# Designing a minibinder against an aromatic ring hydroxylase

This site on an aromatic ring hydroxylase from Candidatus Marsarchaeota posed a mixed chemical problem. A binder had to cover prolines, leucines and aromatic rings while accommodating the acidic side chains and polar loop backbone among them.

Target sequence: MDSQALTPEKEKLKQKIIEALKNCYDPEIPINIVDLGLVYDININENNEVFLRIGLTAPGCPVGYLLEEEVIQEVSKIPEVKSVQVEIARTPAWTPDRMSEEAKRQLGLL

Starting helical minibinder, 87 residues: DELDEEERRYLRQYGRPIERNPRAYVEAFEESSRYWDRIIREHADTDEKARRWERRQREFLRRLRRARTPREVEAAIIAQMRRLRAQ

A model of the two together, with the target as the first chain:
């Protein structure tokens, strides 16, 4: 199963969501979650209901719920978004290969 | 002294949780630090970069452990953000 090919409007909405997610930071490594590669999936249905899968860098992060709350808050500010659901993904495990080049450089991996 | 946009956004997100219970936040950093030490050791470009991370992380955790107020916890985190960007 896959999502339908996105219309130009849905593609623009996806980009707005990505920009909003750049305002969300991991609580323990203070770099935004897009650069950390924590945004696993962004799904938008016909009704502009948004479903996000967000990873955590450390398994069992005790403050992970704070990230979930922040993501919901930031994405909900987008006027076109009807609702937001966030799953904190336990699989696949996050790996550093998911990080942007800039994030890798800041952390000493490049 | 003056916060940049990234620092303001981080504190907007996490300042209240830190204010409510700074010790729980410090404990979360201690828990994740062991995981991150492993990640860096396994994936760092060179041994020197891995050792630099480990020293920086130890200094960060030492500062967090000494912090007695939420403001001191926030200051330690901001200093760490600045160190990360400076390398």

All structures and outcomes here were computed, not measured. Each variant was made from the incumbent, the best design so far, and its substitutions were kept only where stated.

## 1. Y14N/Y25S

Binder Tyr14, in helix 1, hydrogen-bonded to the backbone of target Tyr25 and packed against that residue, Asp26, Pro27 and Leu66. The binder's own Tyr25, in helix 2, grazed the last two. So edited, the binder was predicted to bind less strongly. Neither new residue held a contact and the pose changed, suggesting that one or both rings helped seat it.

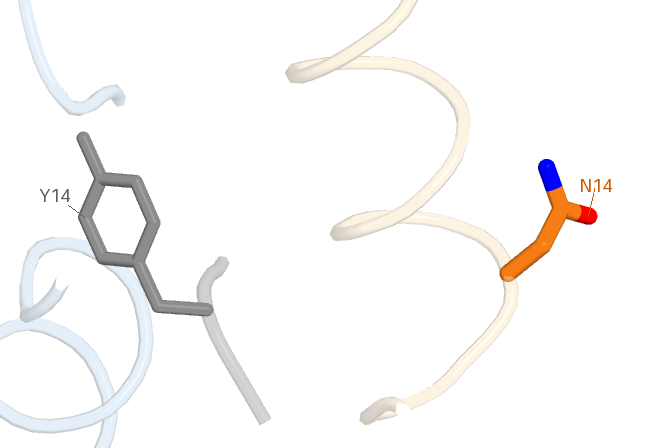
Y14N, with the old binder overlaid on the new pose, the old side chain gray and the new orange; target residues, blue elsewhere, are too distant to draw. These views use one predicted model apiece and draw its polar contacts as dashes; only those that persist from model to model count as bonds in the text.

## 2. Y35F/D45P

Binder Tyr35, in helix 2, touched target Thr57, Ala58 and Pro59 and hydrogen-bonded to the Thr57 backbone, while loop residue Asp45 met target Leu110. The variant was computed to associate more readily and became the incumbent. Phe35 exchanged target Pro59 for Trp94, and Pro45 added target Leu109. Better nonpolar packing probably outweighed the lost hydrogen bond, though neither substitution was tested alone.

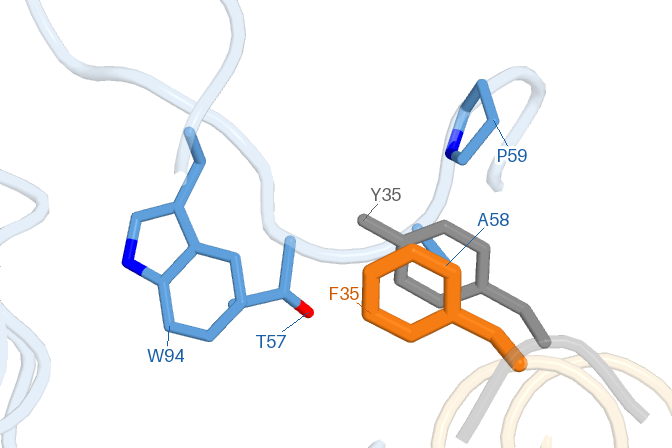
Y35F beside target Thr57, Ala58, Pro59 and Trp94.

## 3. A28G/A44E/K49Y

Binder Ala28 rested on target Glu28 and Pro62, Ala44 brushed target Gly108 and Leu109, and Lys49 hydrogen-bonded to the target's Leu110 backbone. Far weaker binding was predicted. The pose shifted, Gly28 kept little contact, Tyr49 lay against target Leu109, and Glu44 approached target Asp97. Charge repulsion and a helix-loosening glycine were both plausible causes.

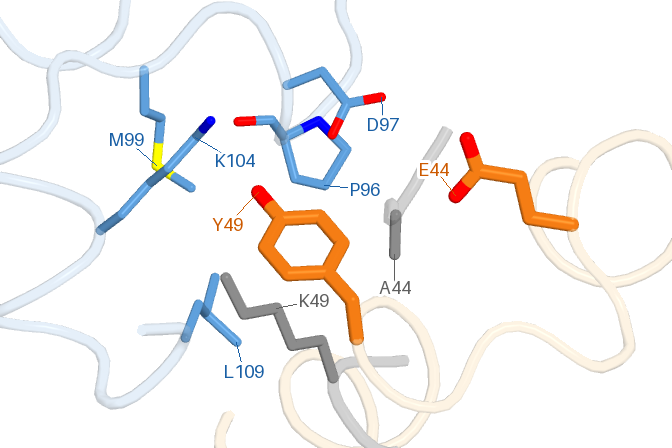
K49Y/A44E near target Asp97 and Leu109, with the old binder overlaid on the new pose.

## 4. Y14R/F29L/L84V/Q87I

Binder Tyr14 covered the target's Tyr25 loop, Phe29 touched target Glu28, and Leu84 and Gln87 both reached target Gln106. With these substitutions, the binder was expected to bind far less strongly. Arg14 found backbone hydrogen bonds but packed only against target Pro27. Leu29 scarcely made contact, Val84 stayed packed, and Ile87 lacked its predecessor's hydrogen bonds. Several losses probably added up.

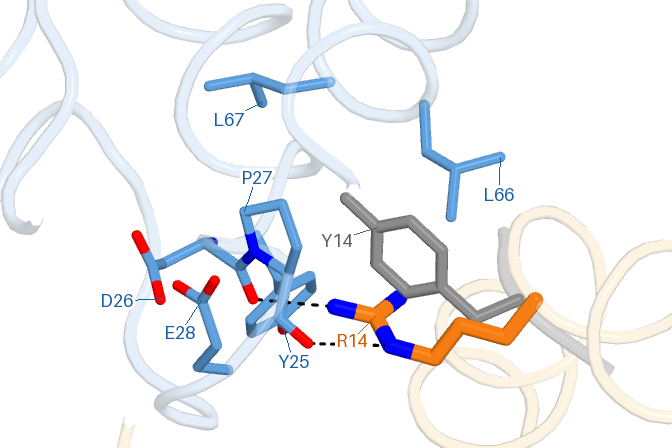
Y14R beside target Tyr25, Asp26, Pro27 and Leu66.

## 5. Q13R/Y14R/H43V/P45E

Binder Gln13 and Tyr14 both hydrogen-bonded to the target's Tyr25 backbone; His43 touched target Pro96, and Pro45 the target's terminal leucines. In the model, this variant associated far less readily. Arg13 and Arg14 formed salt bridges with target Glu69 and Glu70, respectively, but neither packed against target Tyr25. Charge pairing apparently could not make up for the lost fit, although Val43 and Glu45, both contacting target Leu109, may have contributed.

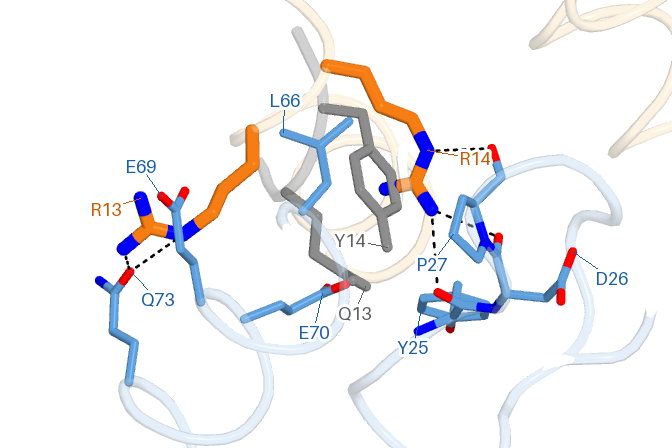
Q13R/Y14R among target Tyr25, Pro27, Glu69 and Glu70.

## 6. A28R/I40V/Q80F

In helix 2, binder Ala28 touched target Glu28 and Pro62, and Ile40 touched target Leu107 and Leu109; Gln80, in helix 4, had no lasting partner. Predicted binding was stronger, and this became the incumbent. Arg28 formed a salt bridge with target Glu28, Phe80 covered target Pro30, and Val40 retained only target Leu109. The gain likely came from gripping the acidic, proline-rich loop with complementary charge and a flat ring.

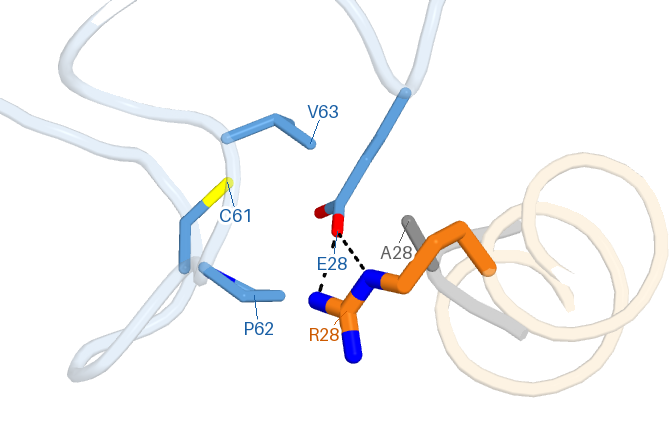
A28R beside target Glu28, Pro62 and Val63.

## 7. Y10L/Y14A/W53M/R85S

Binder Tyr10 and Tyr14 held the target's Tyr25 loop, Trp53 lay on target Leu107, and the Arg85 backbone hydrogen-bonded to target Arg105. The edited binder was predicted to bind far less strongly. It could not be placed reliably, so no new contacts could be read. Removing three aromatic side chains may have left too little to define the fit.

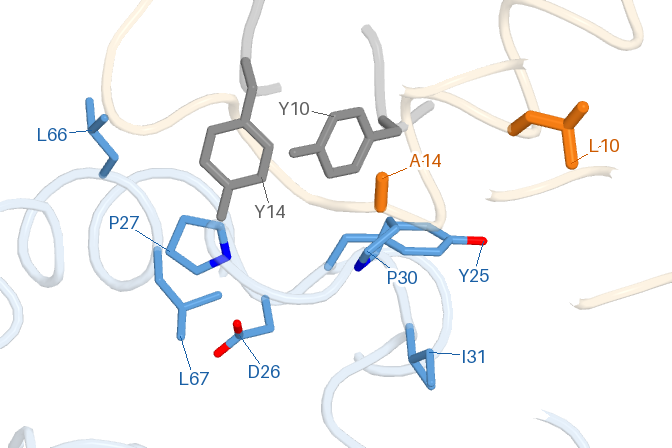
Y10L/Y14A overlaid on the earlier pose, near target Tyr25, Pro27, Pro30 and Leu66.

## 8. Q13K/R28V/I39N/M81F

Binder Gln13 bonded to the target's Tyr25 backbone, while Arg28, Ile39 and Met81 met target Glu28, Pro96 and Pro30, respectively. The variant was computed to associate much less readily. Asn39 and Phe81 kept those partners, but Lys13 lost the hydrogen bond and Val28 the salt bridge. Binder Tyr10 and Tyr14 also stopped packing against target Tyr25, suggesting a broadly loosened grip.

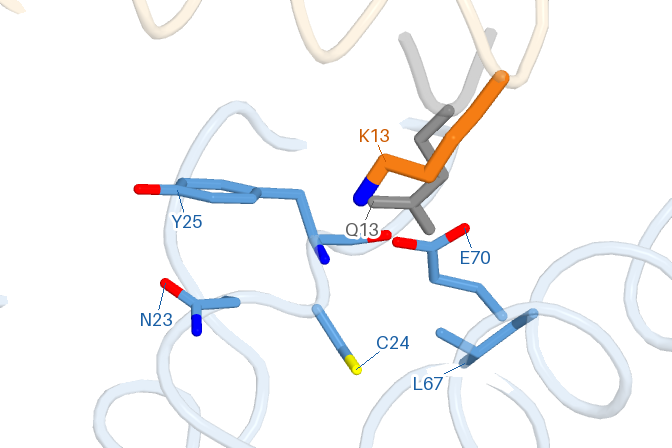
Q13K near target Cys24, Tyr25 and Glu70.

## 9. Q13G/M81F

Besides its hydrogen bond, binder Gln13 packed against target Tyr25 and Glu70; Met81 touched target Pro30. Weaker binding than the incumbent's was expected. Gly13 only grazed target Glu70, whereas Phe81 added target Tyr25. Losing the glutamine seemed the likelier cause, but M81F was never isolated.

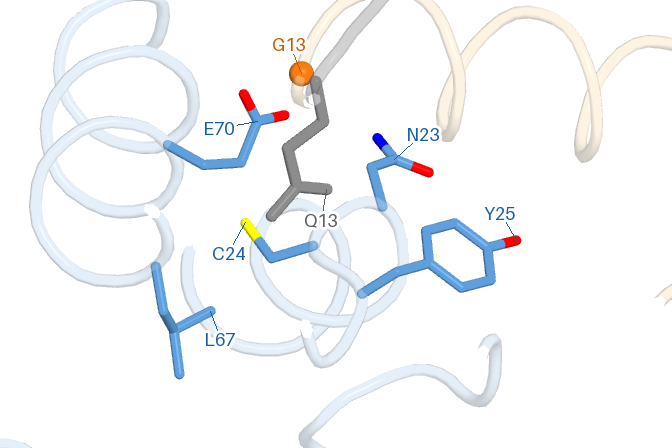
Q13G near target Cys24, Tyr25 and Glu70.

## 10. E6Y/R9N/Y14L/W36M

Binder Glu6, Arg9 and Tyr14 lay around target Tyr25, while Trp36 nestled among target Ile29, Thr57, Trp94, Met99 and Leu107. Thus substituted, the binder was modelled to bind far less strongly. Tyr6 and Asn9 packed against target Tyr25, but Leu14 retained only target Pro27 and Met36 only target Ile29. Hydrophobicity alone apparently could not replace two broad rings.

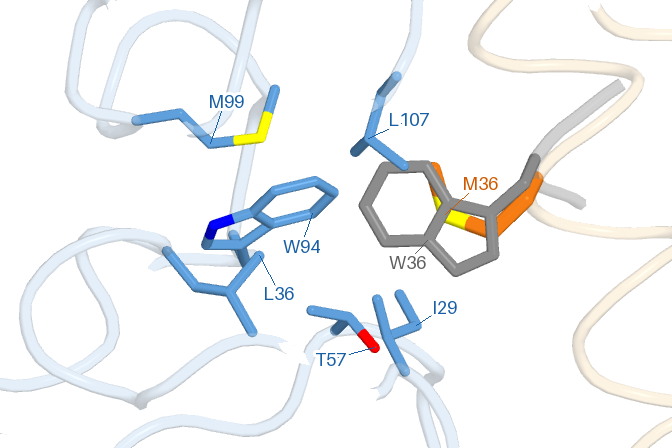
W36M among target Ile29, Thr57, Trp94, Met99 and Leu107.

## 11. E6L/R85K

Binder Glu6 skimmed target Tyr25, and Arg85 bonded through its backbone to target Arg105. The variant was predicted to associate far less readily. Leu6 packed against the tyrosine and Lys85 kept the bond, so local contacts did not explain the drop. Elsewhere, binder Arg28 lost its salt bridge and Gln87 its hydrogen bond to target Gln106.

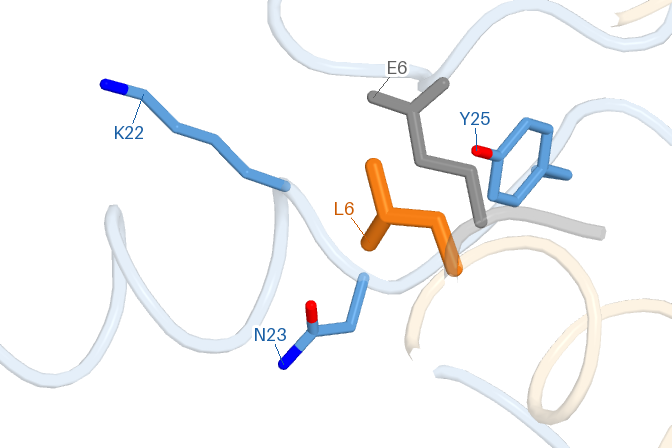
E6L beside target Lys22, Asn23 and Tyr25.

## 12. R28A/H43Y/F80Q

Binder Arg28 paired with target Glu28, while His43 and Phe80 covered target Pro96 and Pro30, respectively. Computed binding was weaker. Tyr43 kept its proline, but Ala28 lost the salt bridge and Gln80 made no stable contact. This supported the idea that Arg28, Phe80 or both had helped in variant 6.

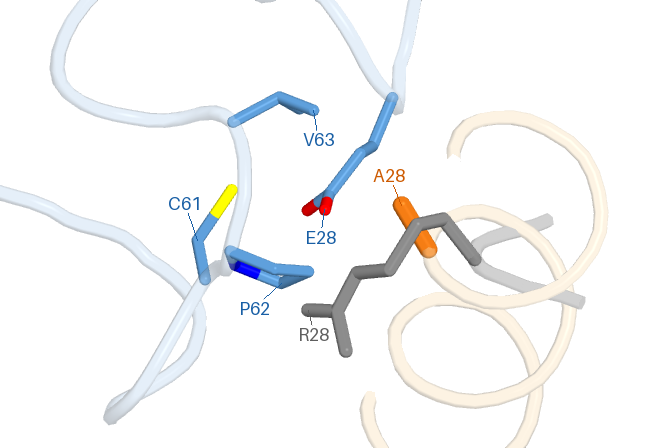
R28A beside target Glu28, Pro62 and Val63.

## 13. F29L/S32A/H43Y/R83A

Binder Phe29 and Ser32 touched target Glu28, the serine also bonding to its backbone; His43 met target Pro96, and Arg83 had no persistent partner. The edited binder was predicted to bind more strongly and became the incumbent. Leu29, Ala32 and Tyr43 kept the same packing partners, without the serine's bond. Binder Phe80 added target Ile29, and Arg28 now touched only target Val63. The contacts did not clearly explain the gain; the alanines may have stabilized their helices.

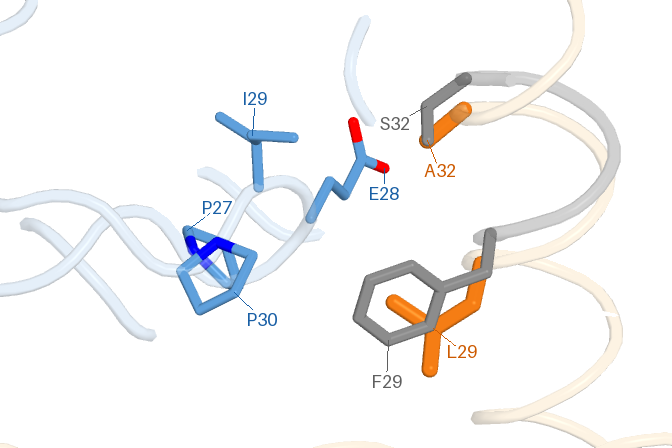
F29L/S32A beside target Pro27, Glu28, Ile29 and Pro30.

## 14. R9L/Y14R/F35G/R85E

Binder Arg9 hydrogen-bonded to target Asn23, Tyr14 covered the adjoining loop, Phe35 touched target Thr57, Ala58 and Trp94, and Arg85 grazed target Gln106. Much weaker binding was expected. Arg14 paired with target Glu70 but lost the ring's packing, Leu9 lost the hydrogen bond, Gly35 lost contact, and Glu85 stayed peripheral. Stripping two aromatic contacts was probably costly.

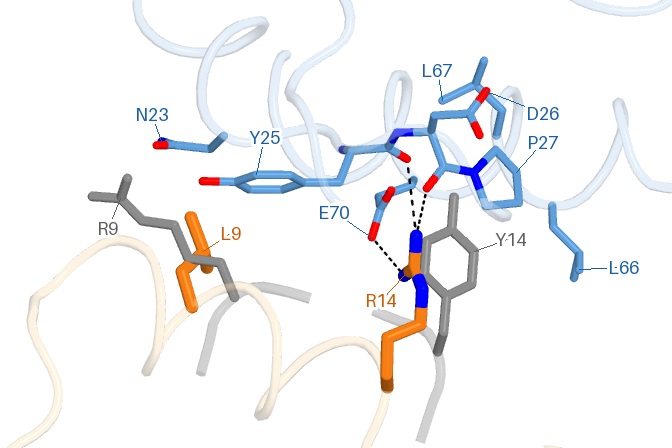
R9L/Y14R near target Asn23, Tyr25, Pro27 and Glu70.

## 15. Q13R/Y14R/R28A

Binder Gln13 and Tyr14 clasped target Tyr25, and Arg28 touched target Val63. This variant was modelled to associate far less readily. Arg13 turned toward target Gln73, Arg14 paired with target Glu70, and Ala28 met target Pro62. Again, new polar bonds seemed a poor exchange for close packing on the loop.

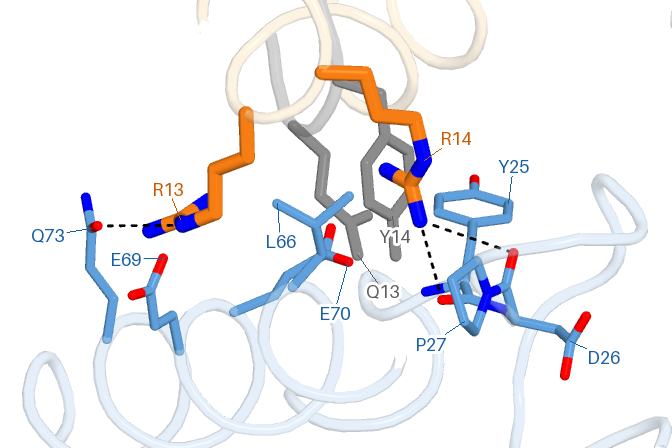
Q13R/Y14R among target Tyr25, Asp26, Glu70 and Gln73.

## 16. W53F/R66A

In helix 3, binder Trp53 touched target Leu107, while Arg66 held no contact. Predicted binding was on par with the incumbent, which stayed. Phe53 still reached the leucine and Ala66 remained unengaged, so a smaller ring apparently sufficed.

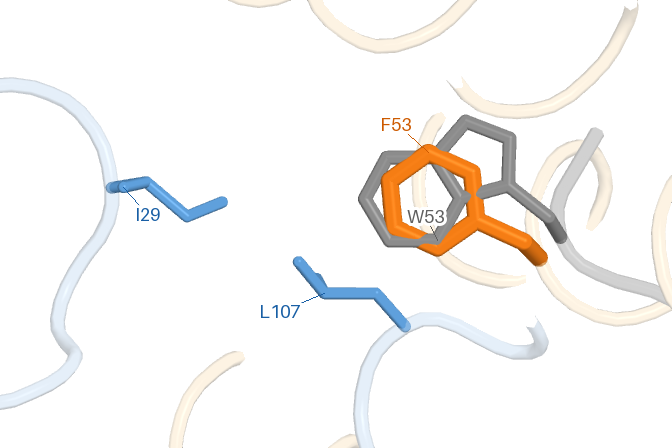
W53F near target Ile29 and Leu107.

## What the predictions favored

Variant 13 was the best design, carrying Y35F/D45P, A28R/I40V/Q80F and F29L/S32A/H43Y/R83A. It was predicted to bind far better than the starting design, with a confidently modelled interface.

Final sequence: DELDEEERRYLRQYGRPIERNPRAYVERLEEASRFWDRIVREYAPTDEKARRWERRQREFLRRLRRARTPREVEAAIIAFMRALRAQ

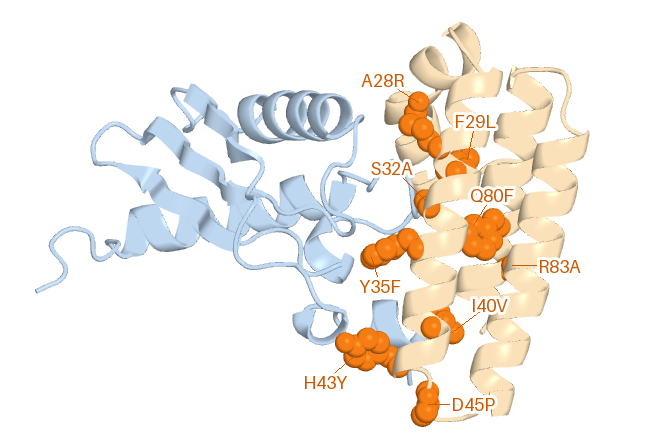
The final complex, with the target pale blue, the binder pale orange and side chains that differ from the start as orange spheres.

The predictions favored a binder that both packed against the target's Tyr25 to Pro30 loop and satisfied its backbone. Binder Tyr10, Gln13 and Tyr14 did both, supported by Arg9 and, from helix 4, nonpolar Phe80 and Met81. Binder Phe35 and Trp36 supplied broad rings for the patch around target Trp94, while Val40, Pro45 and an aromatic residue at 53 covered the target's C-terminal leucines. Designs with arginine at binder position 28 fared best, although its salt bridge did not persist.

The predictions disfavored shrinking the central aromatics, placing glycine in contacting helices, bringing an acid near target Asp97, and trading loop packing at binder positions 13 and 14 for salt bridges. Every variant that replaced Gln13 or Tyr14 fared worse, but substitutions always came in groups, so these individual preferences remained inferences.